# Shaping a nanobody against LSm8

The target is the U6 snRNA-associated Sm-like protein LSm8 from flowering plants (Mesangiospermae). The site we are considering is formed mostly by its strands, with a few loop residues alongside.

Target sequence: MASGGPALESLVNQVISVITNDGRNIVGTLRGFDQATNIILDESHERVYSTKEGVQQLVLGLYIIRGDNISVVGEVDEDLDARLDLSKLRAHPLKPVIH

Starting nanobody: EVQLVESGGGLVQPGGSLTLSCAASGFTVSDYAMAWYRQAPGKKRELVAGILTDGYTFYMDSVKGRFTISRDNAKNSVYLQMNSLRAEDTAVYYCARLLDDDRLSPPYAISWGQGTLVTVSS

Co-folded model of the target and the binder:
């Protein structure tokens, strides 16, 4: 589970990428958080990976992710991310985290 | 018939406090995510704070530590305690009932109140 606190504070108003415990990748701008690492993302979408098609983007908008469903939080390098052609990218979907 | 009625807005000096109330009828507030939004002149309506069906409360970073949302199921009401008010908090505040517990954009608000004006000015 990703740690909250000072690290998340520095990421407010930045685009972040979240991997959830159930294997979803959600990207959006961090607008709020608490000590339990519950987070609010703005202008968010889910990136759905597969081996057969390019990455599909599901629009979520303003979205809350509960801290107990967060595995990884990272800052997105927006310049590099803008250069990716998601329609050509293939990857195996992540498996859910087993506890 | 579903209604949301906000009250408690007014004029307050910077650093002051106000409590907003949202009285609901036609549904049970604990069955839905409920949230406060605000709209300043010339700006889009923005999320402020909310309370989910399980009682979890959340706040946008701009108000965290200053505002507190609560729910009184016996009165079928939602409240927003606003402390340490600033000029940038000046807006019409709206109470809303949300479609679900995770999508918070205004199109997912299925009921809105008429709003209550908060003015923070010296």
């Amino acid at each position: 589970m990703a740690s909250g606190g000072p690290a998340l504070e520095s990421l407010v108003n930045q685009v972040i990428s979240v991997i959830t415990n159930d294997g979803r990748n959600i990207v959006g701008t961090l607008r709020g958080f608490d000590q339990a690492t519950n987070i609010i993302l703005d202008e968010s979408h889910e990136r759905v990976y597969s081996t057969k098609e390019g990455v599909q983007q599901l629009v979520l908008g303003l979205y809350i992710i509960r801290g107990d469903n967060i595995s990884v939080v990272g800052e997105v390098d927006e310049d590099l991310d803008a250069r990716l052609d998601l329609s050509k990218l293939r990857a195996h979907p992540l498996k859910p985290v087993i506890h | 018939e579903v209604q949301l009625v906000e009250s408690g807005g007014g004029l307050v000096q910077p650093g002051g406090s106000l409590t907003l109330s949202c009285a609901a009828s036609g549904f049970t507030v604990s069955d839905y995510a409920m949230a406060w939004y605000r709209q300043a002149p010339g700006k889009k309506r923005e999320l402020v704070a909310g309370i989910l069906t399980d009682g979890y409360t959340f706040y946008m970073d701009s108000v965290k530590g200053r505002f507190t949302i609560s729910r009184d199921n016996a009165k079928n009401s939602v409240y927003l305690q606003m402390n340490s008010l600033r000029a940038e908090d000046t807006a019409v505040y709206y109470c809303a009932r949300l479609l679900d517990d995770d999508r918070l954009s205004p199109p997912y608000a299925i009921s809105w109140g008429q709003g209550t004006l908060v003015t923070v000015s010296s």

Residues are numbered sequentially along each chain, not by an antibody scheme. The binder's CDR3 runs along target Leu62, Tyr63 and Ile64. Its CDR2 faces target Asp34, Asn38, Ile40, Ile64 and Arg66, and its framework extends the contact to target Val12, Arg31 and Phe33.

Every structure and effect described here comes from a computed prediction of the interface, not from measurement. Each design is made from and compared with the best so far, which we call the working design.

## Tyrosine 59 to leucine

Binder Tyr59, in CDR2, only grazes target Gly32 and Ile40. Would leucine here likely compromise the binder's hold on the target?

Unlikely; the hold is predicted to tighten, and Leu59 enters the working design. The leucine makes no lasting target contact. Binder Phe58 also loses its contact with target Ile64, and binder Asp61 lets go of target Val12 and Arg31, so the contacts do not explain the gain.

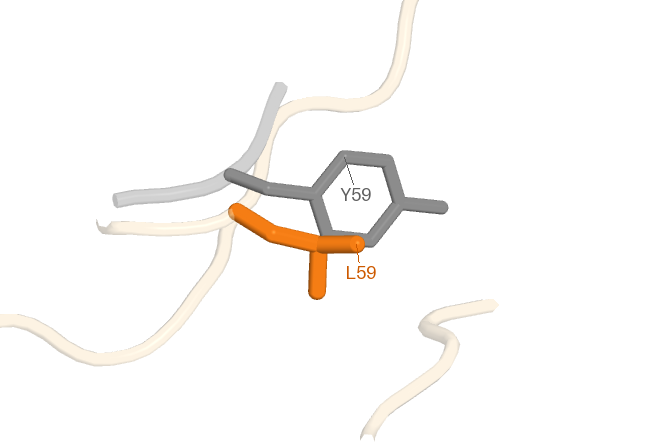
Tyrosine 59 to leucine, with the old side chain gray and the new one orange; target residues, blue in close-ups, are too distant to appear here. Throughout, dashed lines are the polar contacts of just the one model drawn; the text follows the consensus of the predictions, so the two can differ.

## Serine 105 to arginine

In CDR3, Ser105 hydrogen-bonds to the backbone of target Leu62. Is the arginine variant predicted to bind more strongly?

No, it is predicted to bind far more weakly, and no reliable binding arrangement emerges. A short serine can place its hydroxyl right against a backbone, a geometry that the long, charged arginine probably cannot reproduce.

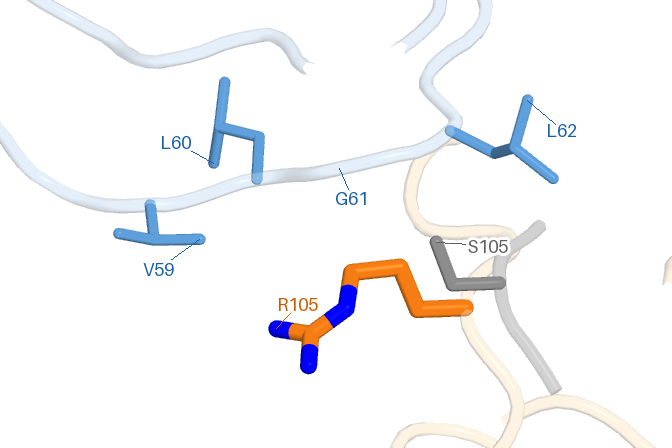
Serine 105 to arginine, beside target Val59, Leu60, Gly61 and Leu62.

## Leucine 52 to aspartate

Leu52 of CDR2 rests against target Arg66. True or false: with aspartate here, the binder holds less tightly than the working design does.

True, and the predicted loss is large, leaving the binder's placement uncertain. Although aspartate could in principle pair with arginine, binder Asp54 already does so. A second carboxylate may repel the first while giving up leucine's nonpolar contact.

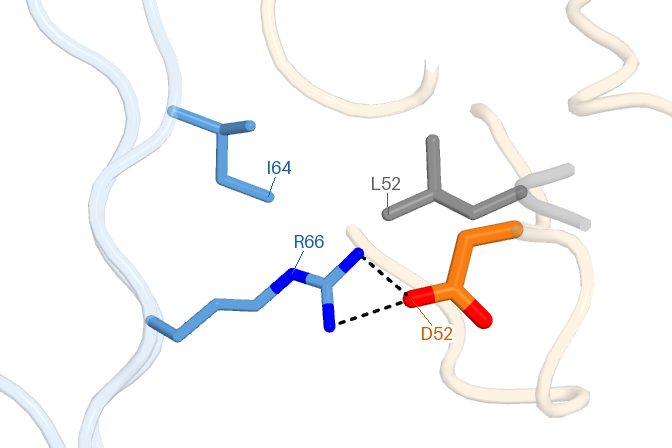
Leucine 52 to aspartate, with target Ile64 and Arg66.

## Phenylalanine 58 to arginine and aspartate 102 to threonine

Phe58 of CDR2 lies against target Ile40. Asp102 of CDR3 touches target Tyr63 and Ile64, hydrogen-bonding to the former and pairing backbones with the latter. Would arginine at 58 and threonine at 102 likely compromise the hold?

Yes, severely, according to the prediction, which finds no convincing complex. Putting a charge against a nonpolar isoleucine is a plausible cause, but we cannot separate the two replacements.

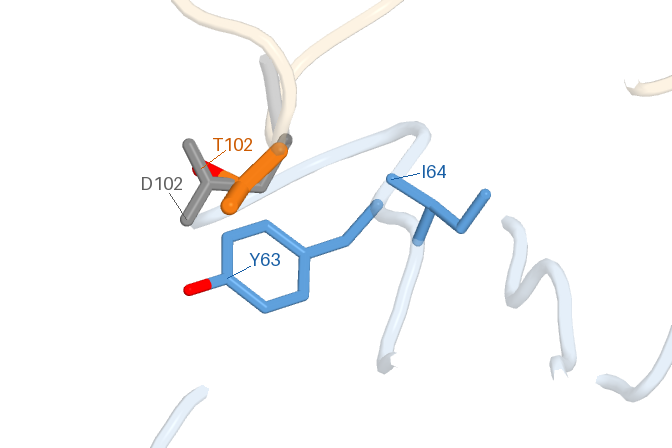
Aspartate 102 to threonine, overlaid on the earlier design's pose, with target Tyr63 and Ile64.

## Aspartate 101 to glutamate and leucine 104 to aspartate

Within CDR3, Asp101 just brushes target Ile64, while Leu104 nestles against target Leu62 and Ile64 and pairs backbones with that leucine. Is the variant with Glu101 and Asp104 predicted to bind more strongly?

No, its computed binding is much weaker, with no dependable placement. Glutamate is a mild change at a marginal contact, so suspicion falls on Asp104, which would bring a charge between two hydrophobic side chains.

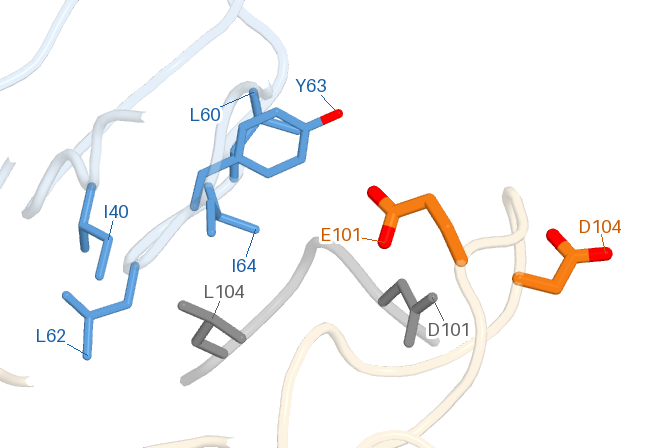
Leucine 104 to aspartate and aspartate 101 to glutamate, overlaid on the earlier pose, near target Ile40, Leu62, Tyr63 and Ile64.

## Phenylalanine 58 to asparagine and aspartate 101 to histidine

Recall that binder Phe58 meets target Ile40, and binder Asp101 hardly reaches target Ile64. True or false: the variant with Asn58 and His101 binds less tightly than the working design.

True; predicted binding drops sharply, and the complex is unresolved. Both designs that put a polar residue at 58 fare badly, suggesting that target Ile40 prefers a nonpolar neighbor, though each carries a second replacement.

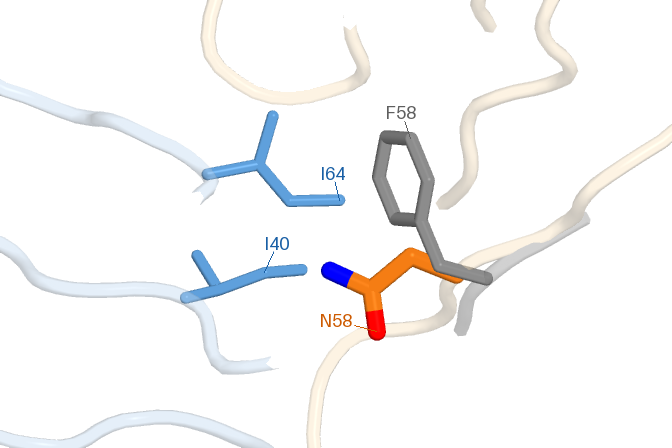
Phenylalanine 58 to asparagine, overlaid on the earlier pose, with target Ile40 and Ile64.

## Aspartate 54 to leucine and serine 105 to tyrosine

Asp54 of CDR2 forms a salt bridge with target Arg66, and binder Ser105 bonds to the backbone of target Leu62. Would leucine at 54 and tyrosine at 105 likely loosen the hold?

Yes, the hold is expected to weaken greatly, and the binder has no clear position. Leucine cannot form a salt bridge, and tyrosine carries its hydroxyl much farther out than serine does. Either change could be responsible.

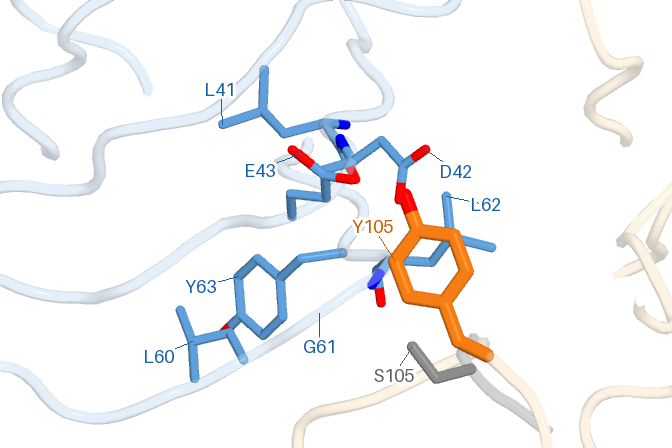
Serine 105 to tyrosine, overlaid on the earlier pose, with target Leu41 to Glu43 and Leu60 to Tyr63.

## Tyrosine 56 to histidine and serine 105 to tryptophan

Tyr56 of CDR2 hydrogen-bonds to target Asp34 and leans on target Asn38, Ile64 and Arg66. Binder Ser105 has its bond to target Leu62. Is the variant with His56 and Trp105 predicted to bind more strongly?

No, it is predicted to bind far more weakly, without a trustworthy arrangement to inspect. Bulky tryptophan may share arginine's difficulty at 105, although the histidine could contribute too.

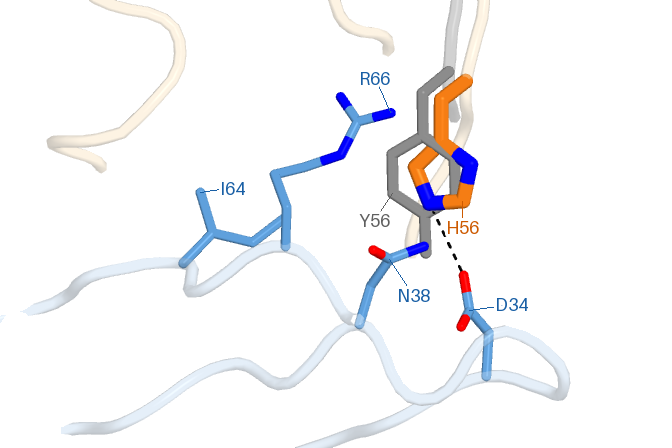
Tyrosine 56 to histidine, among target Asp34, Asn38, Ile64 and Arg66.

## Leucine 104 to threonine

Now binder Leu104, which sits against target Leu62 and Ile64, changes alone. True or false: the threonine variant binds less tightly than the working design.

True, by a wide predicted margin, and no settled complex is found. Threonine has the same backbone groups to offer, but its side chain is shorter, more polar and branched closer to the backbone. Together with the aspartate result, this suggests that leucine's hydrophobic reach matters.

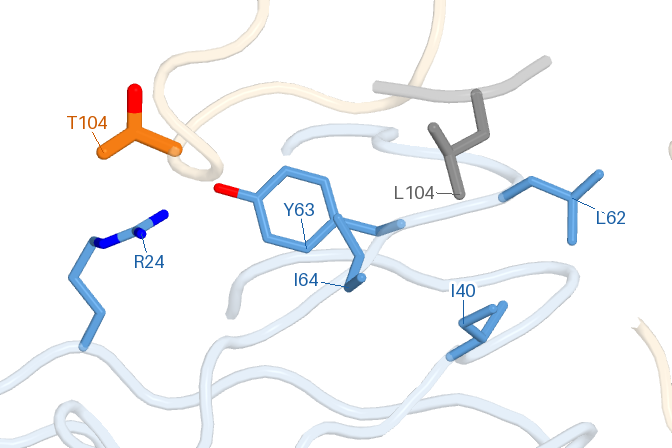
Leucine 104 to threonine, overlaid on the earlier pose, with target Arg24, Ile40, Leu62, Tyr63 and Ile64.

## Tyrosine 56 to phenylalanine

This replacement removes only the hydroxyl through which binder Tyr56 bonds to target Asp34. Would it likely compromise the hold?

Yes, the modelled hold weakens. The ring still lies against target Asn38, Ile64 and Arg66, but the hydrogen bond is gone. Binder Phe58 regains target Ile64, and binder Asp61 its backbone bond to target Arg31, without making up the difference. A ring in these largely polar surroundings may need a polar group to suit them.

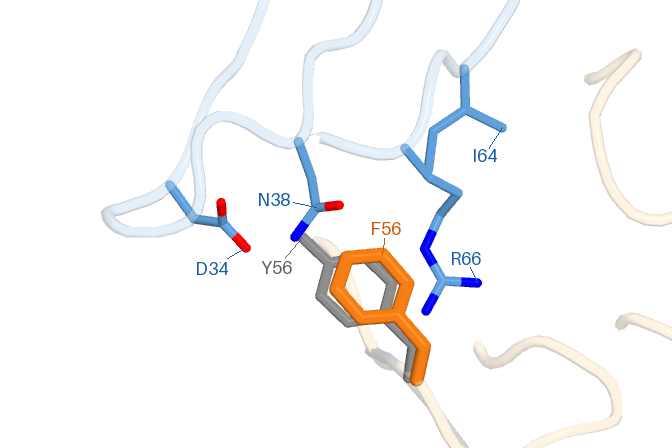
Tyrosine 56 to phenylalanine, with target Asp34, Asn38, Ile64 and Arg66.

## Arginine 103 to isoleucine and tyrosine 108 to methionine

In CDR3, Arg103 lies against target Tyr63, and Tyr108 skims target Val59 and Leu60. Is the variant with Ile103 and Met108 predicted to bind more strongly?

No, much weaker binding is predicted, and the binder cannot be placed with confidence. The contact with target Tyr63 may suffer, or binder Tyr108 may help shape the loop; this pair cannot tell us which.

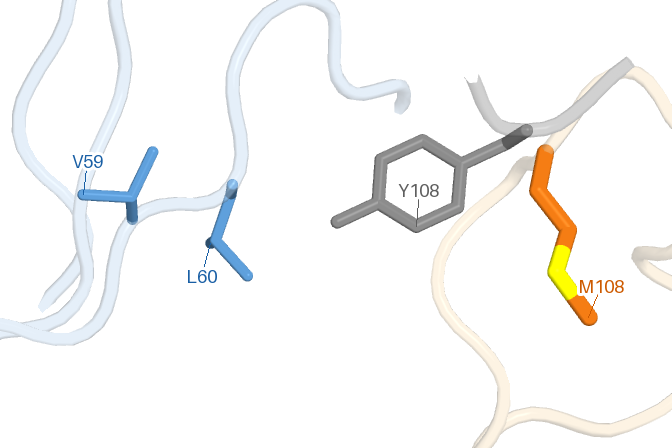
Tyrosine 108 to methionine, overlaid on the earlier pose, beside target Val59 and Leu60.

## Tyrosine 56 to threonine and leucine 99 to lysine

Binder Tyr56 engages target Asp34, Asn38, Ile64 and Arg66, whereas Leu99 of CDR3 has no persistent target contact. True or false: the variant with Thr56 and Lys99 binds less tightly than the working design.

False; it is predicted to bind more tightly, and both replacements join Leu59 in the working design. Thr56 only brushes target Asn38 and Arg66, and Lys99 finds no regular partner on the target. Meanwhile binder Phe58 recovers target Ile64, and binder Asp61 recovers target Val12 and the backbone bond to Arg31.

The bond to target Asp34 is therefore dispensable here. Perhaps a small polar residue suits this spot better than a bare ring. Some of the same contacts return with Phe56, however, so they are no full explanation, and Lys99 may be helping indirectly.

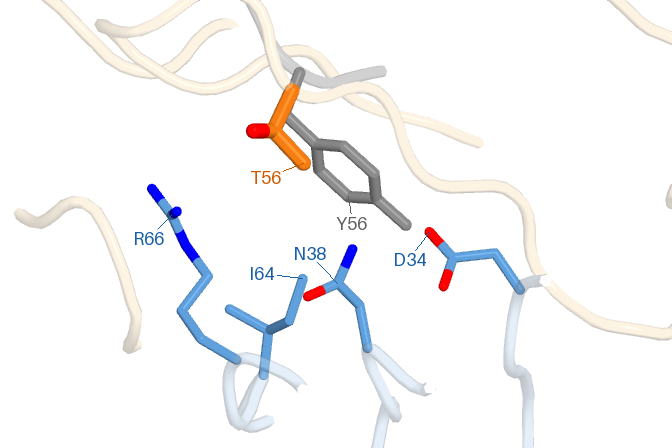
Tyrosine 56 to threonine, with target Asp34, Asn38, Ile64 and Arg66.

## Arginine 103 to isoleucine

Binder Arg103 still rests on target Tyr63. Would isoleucine, introduced alone, likely compromise the hold?

Yes, a weaker hold is predicted. Ile103 also touches target Tyr63, so merely keeping that contact is not enough. Arginine's long chain and flat, charged tip may suit an aromatic neighbor better than a branched hydrocarbon does.

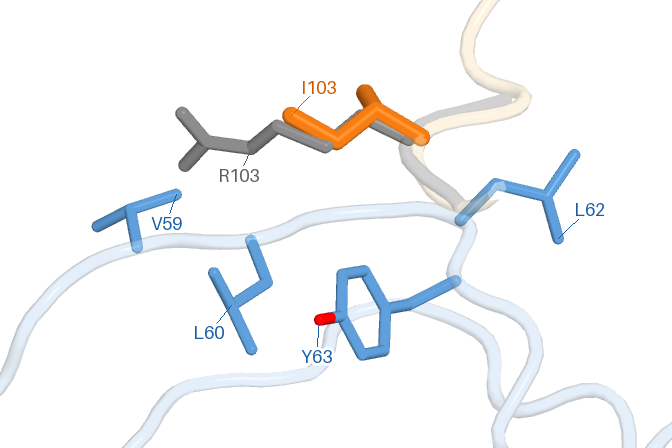
Arginine 103 to isoleucine, near target Val59, Leu60, Leu62 and Tyr63.

## Leucine 59 to tyrosine and aspartate 102 to phenylalanine

Binder Leu59 now lightly touches target Gly32 and Ile40. Binder Asp102 contacts and hydrogen-bonds to target Tyr63 while pairing backbones with target Ile64. Is a variant that restores Tyr59 and introduces Phe102 predicted to bind more strongly?

Yes, its computed binding is stronger, and it becomes the working design. Tyr59 makes the same faint contacts as the leucine. Phe102 gives up the hydrogen bond to target Tyr63 but stays against that residue and keeps the backbone pairing. Contact between aromatic rings could explain the gain, though neither replacement is tested alone here.

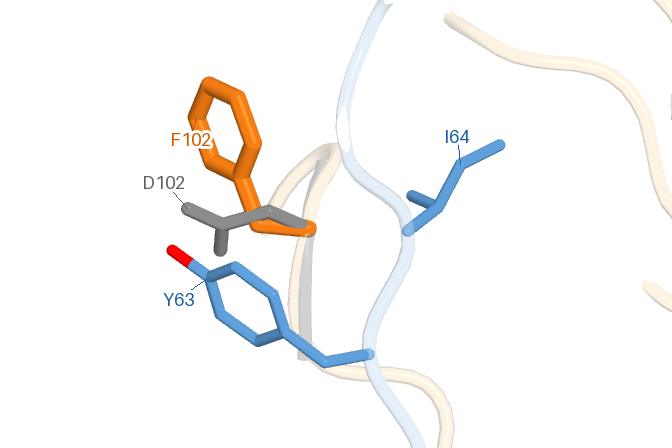
Aspartate 102 to phenylalanine, with target Tyr63 and Ile64.

## Serine 105 to isoleucine

Binder Ser105 retains its hydrogen bond to the backbone of target Leu62. True or false: the isoleucine variant binds less tightly than the working design.

True, far less tightly in the prediction. Ile105 settles against target Gly61 and Leu62, but its side chain cannot hydrogen-bond. Added nonpolar contact seems a poor substitute for serine's small, well-placed hydroxyl.

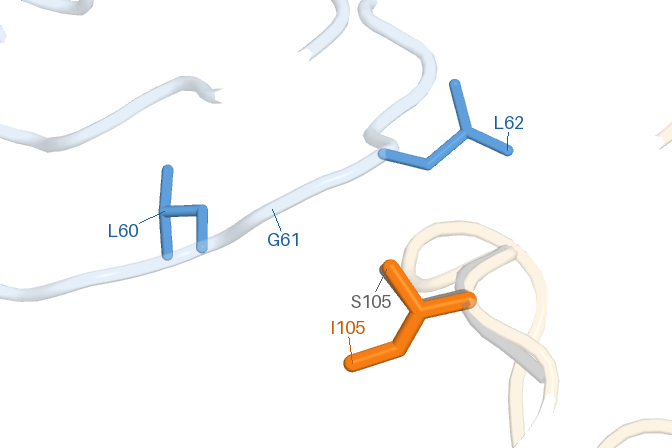
Serine 105 to isoleucine, beside target Leu60, Gly61 and Leu62.

## Serine 105 to proline

Suppose binder Ser105, with its bond to target Leu62, gives way to compact, rigid proline. Would that likely compromise the hold?

Yes, the expected loss is large, and no reliable complex emerges. Like every other replacement tried here, proline lacks a hydroxyl close to the backbone. Its ring may also distort the neighboring backbone pairing of binder Leu104.

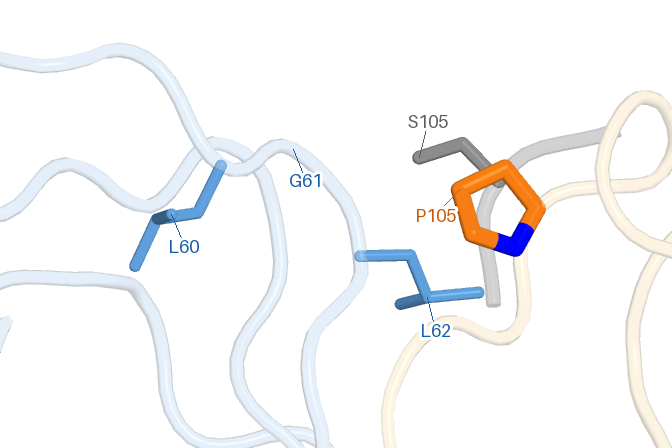
Serine 105 to proline, beside target Leu60, Gly61 and Leu62.

## The resulting design and what LSm8 wants

The best design overall carries tyrosine 56 to threonine, leucine 99 to lysine and aspartate 102 to phenylalanine, with position 59 back at tyrosine. It is predicted to bind far better than the starting nanobody, and its interface is modelled with confidence.

Final sequence: EVQLVESGGGLVQPGGSLTLSCAASGFTVSDYAMAWYRQAPGKKRELVAGILTDGTTFYMDSVKGRFTISRDNAKNSVYLQMNSLRAEDTAVYYCARLKDDFRLSPPYAISWGQGTLVTVSS

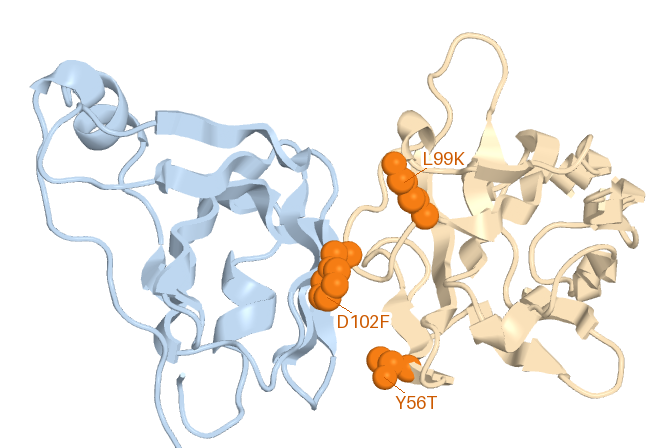
The whole final complex, with the target pale blue, the binder pale orange and the side chains that differ from the start as orange spheres.

The predictions favor a CDR3 whose positions 102 and 104 pair backbones with target Ile64 and Leu62. Along that stretch they favor hydrophobic leucine at 104, small hydrogen-bonding serine at 105, and arginine at 103 against target Tyr63. The best design also sets Phe102 against that tyrosine.

In CDR2, they favor keeping Leu52, the acidic Asp54 opposite target Arg66, and the nonpolar Phe58 over target Ile40 and Ile64. The evidence for Asp54, Phe58 and Phe102 comes only from paired replacements, as does that for Thr56 and Lys99. Framework residues Leu47, Met60, Asp61 and Lys64 complete the modelled interface but are never varied.

The predictions argue against bulk or proline at binder position 105, short polar residues at 104, aspartate at 52, isoleucine at 103, phenylalanine at 56 and, less certainly, polar residues at 58.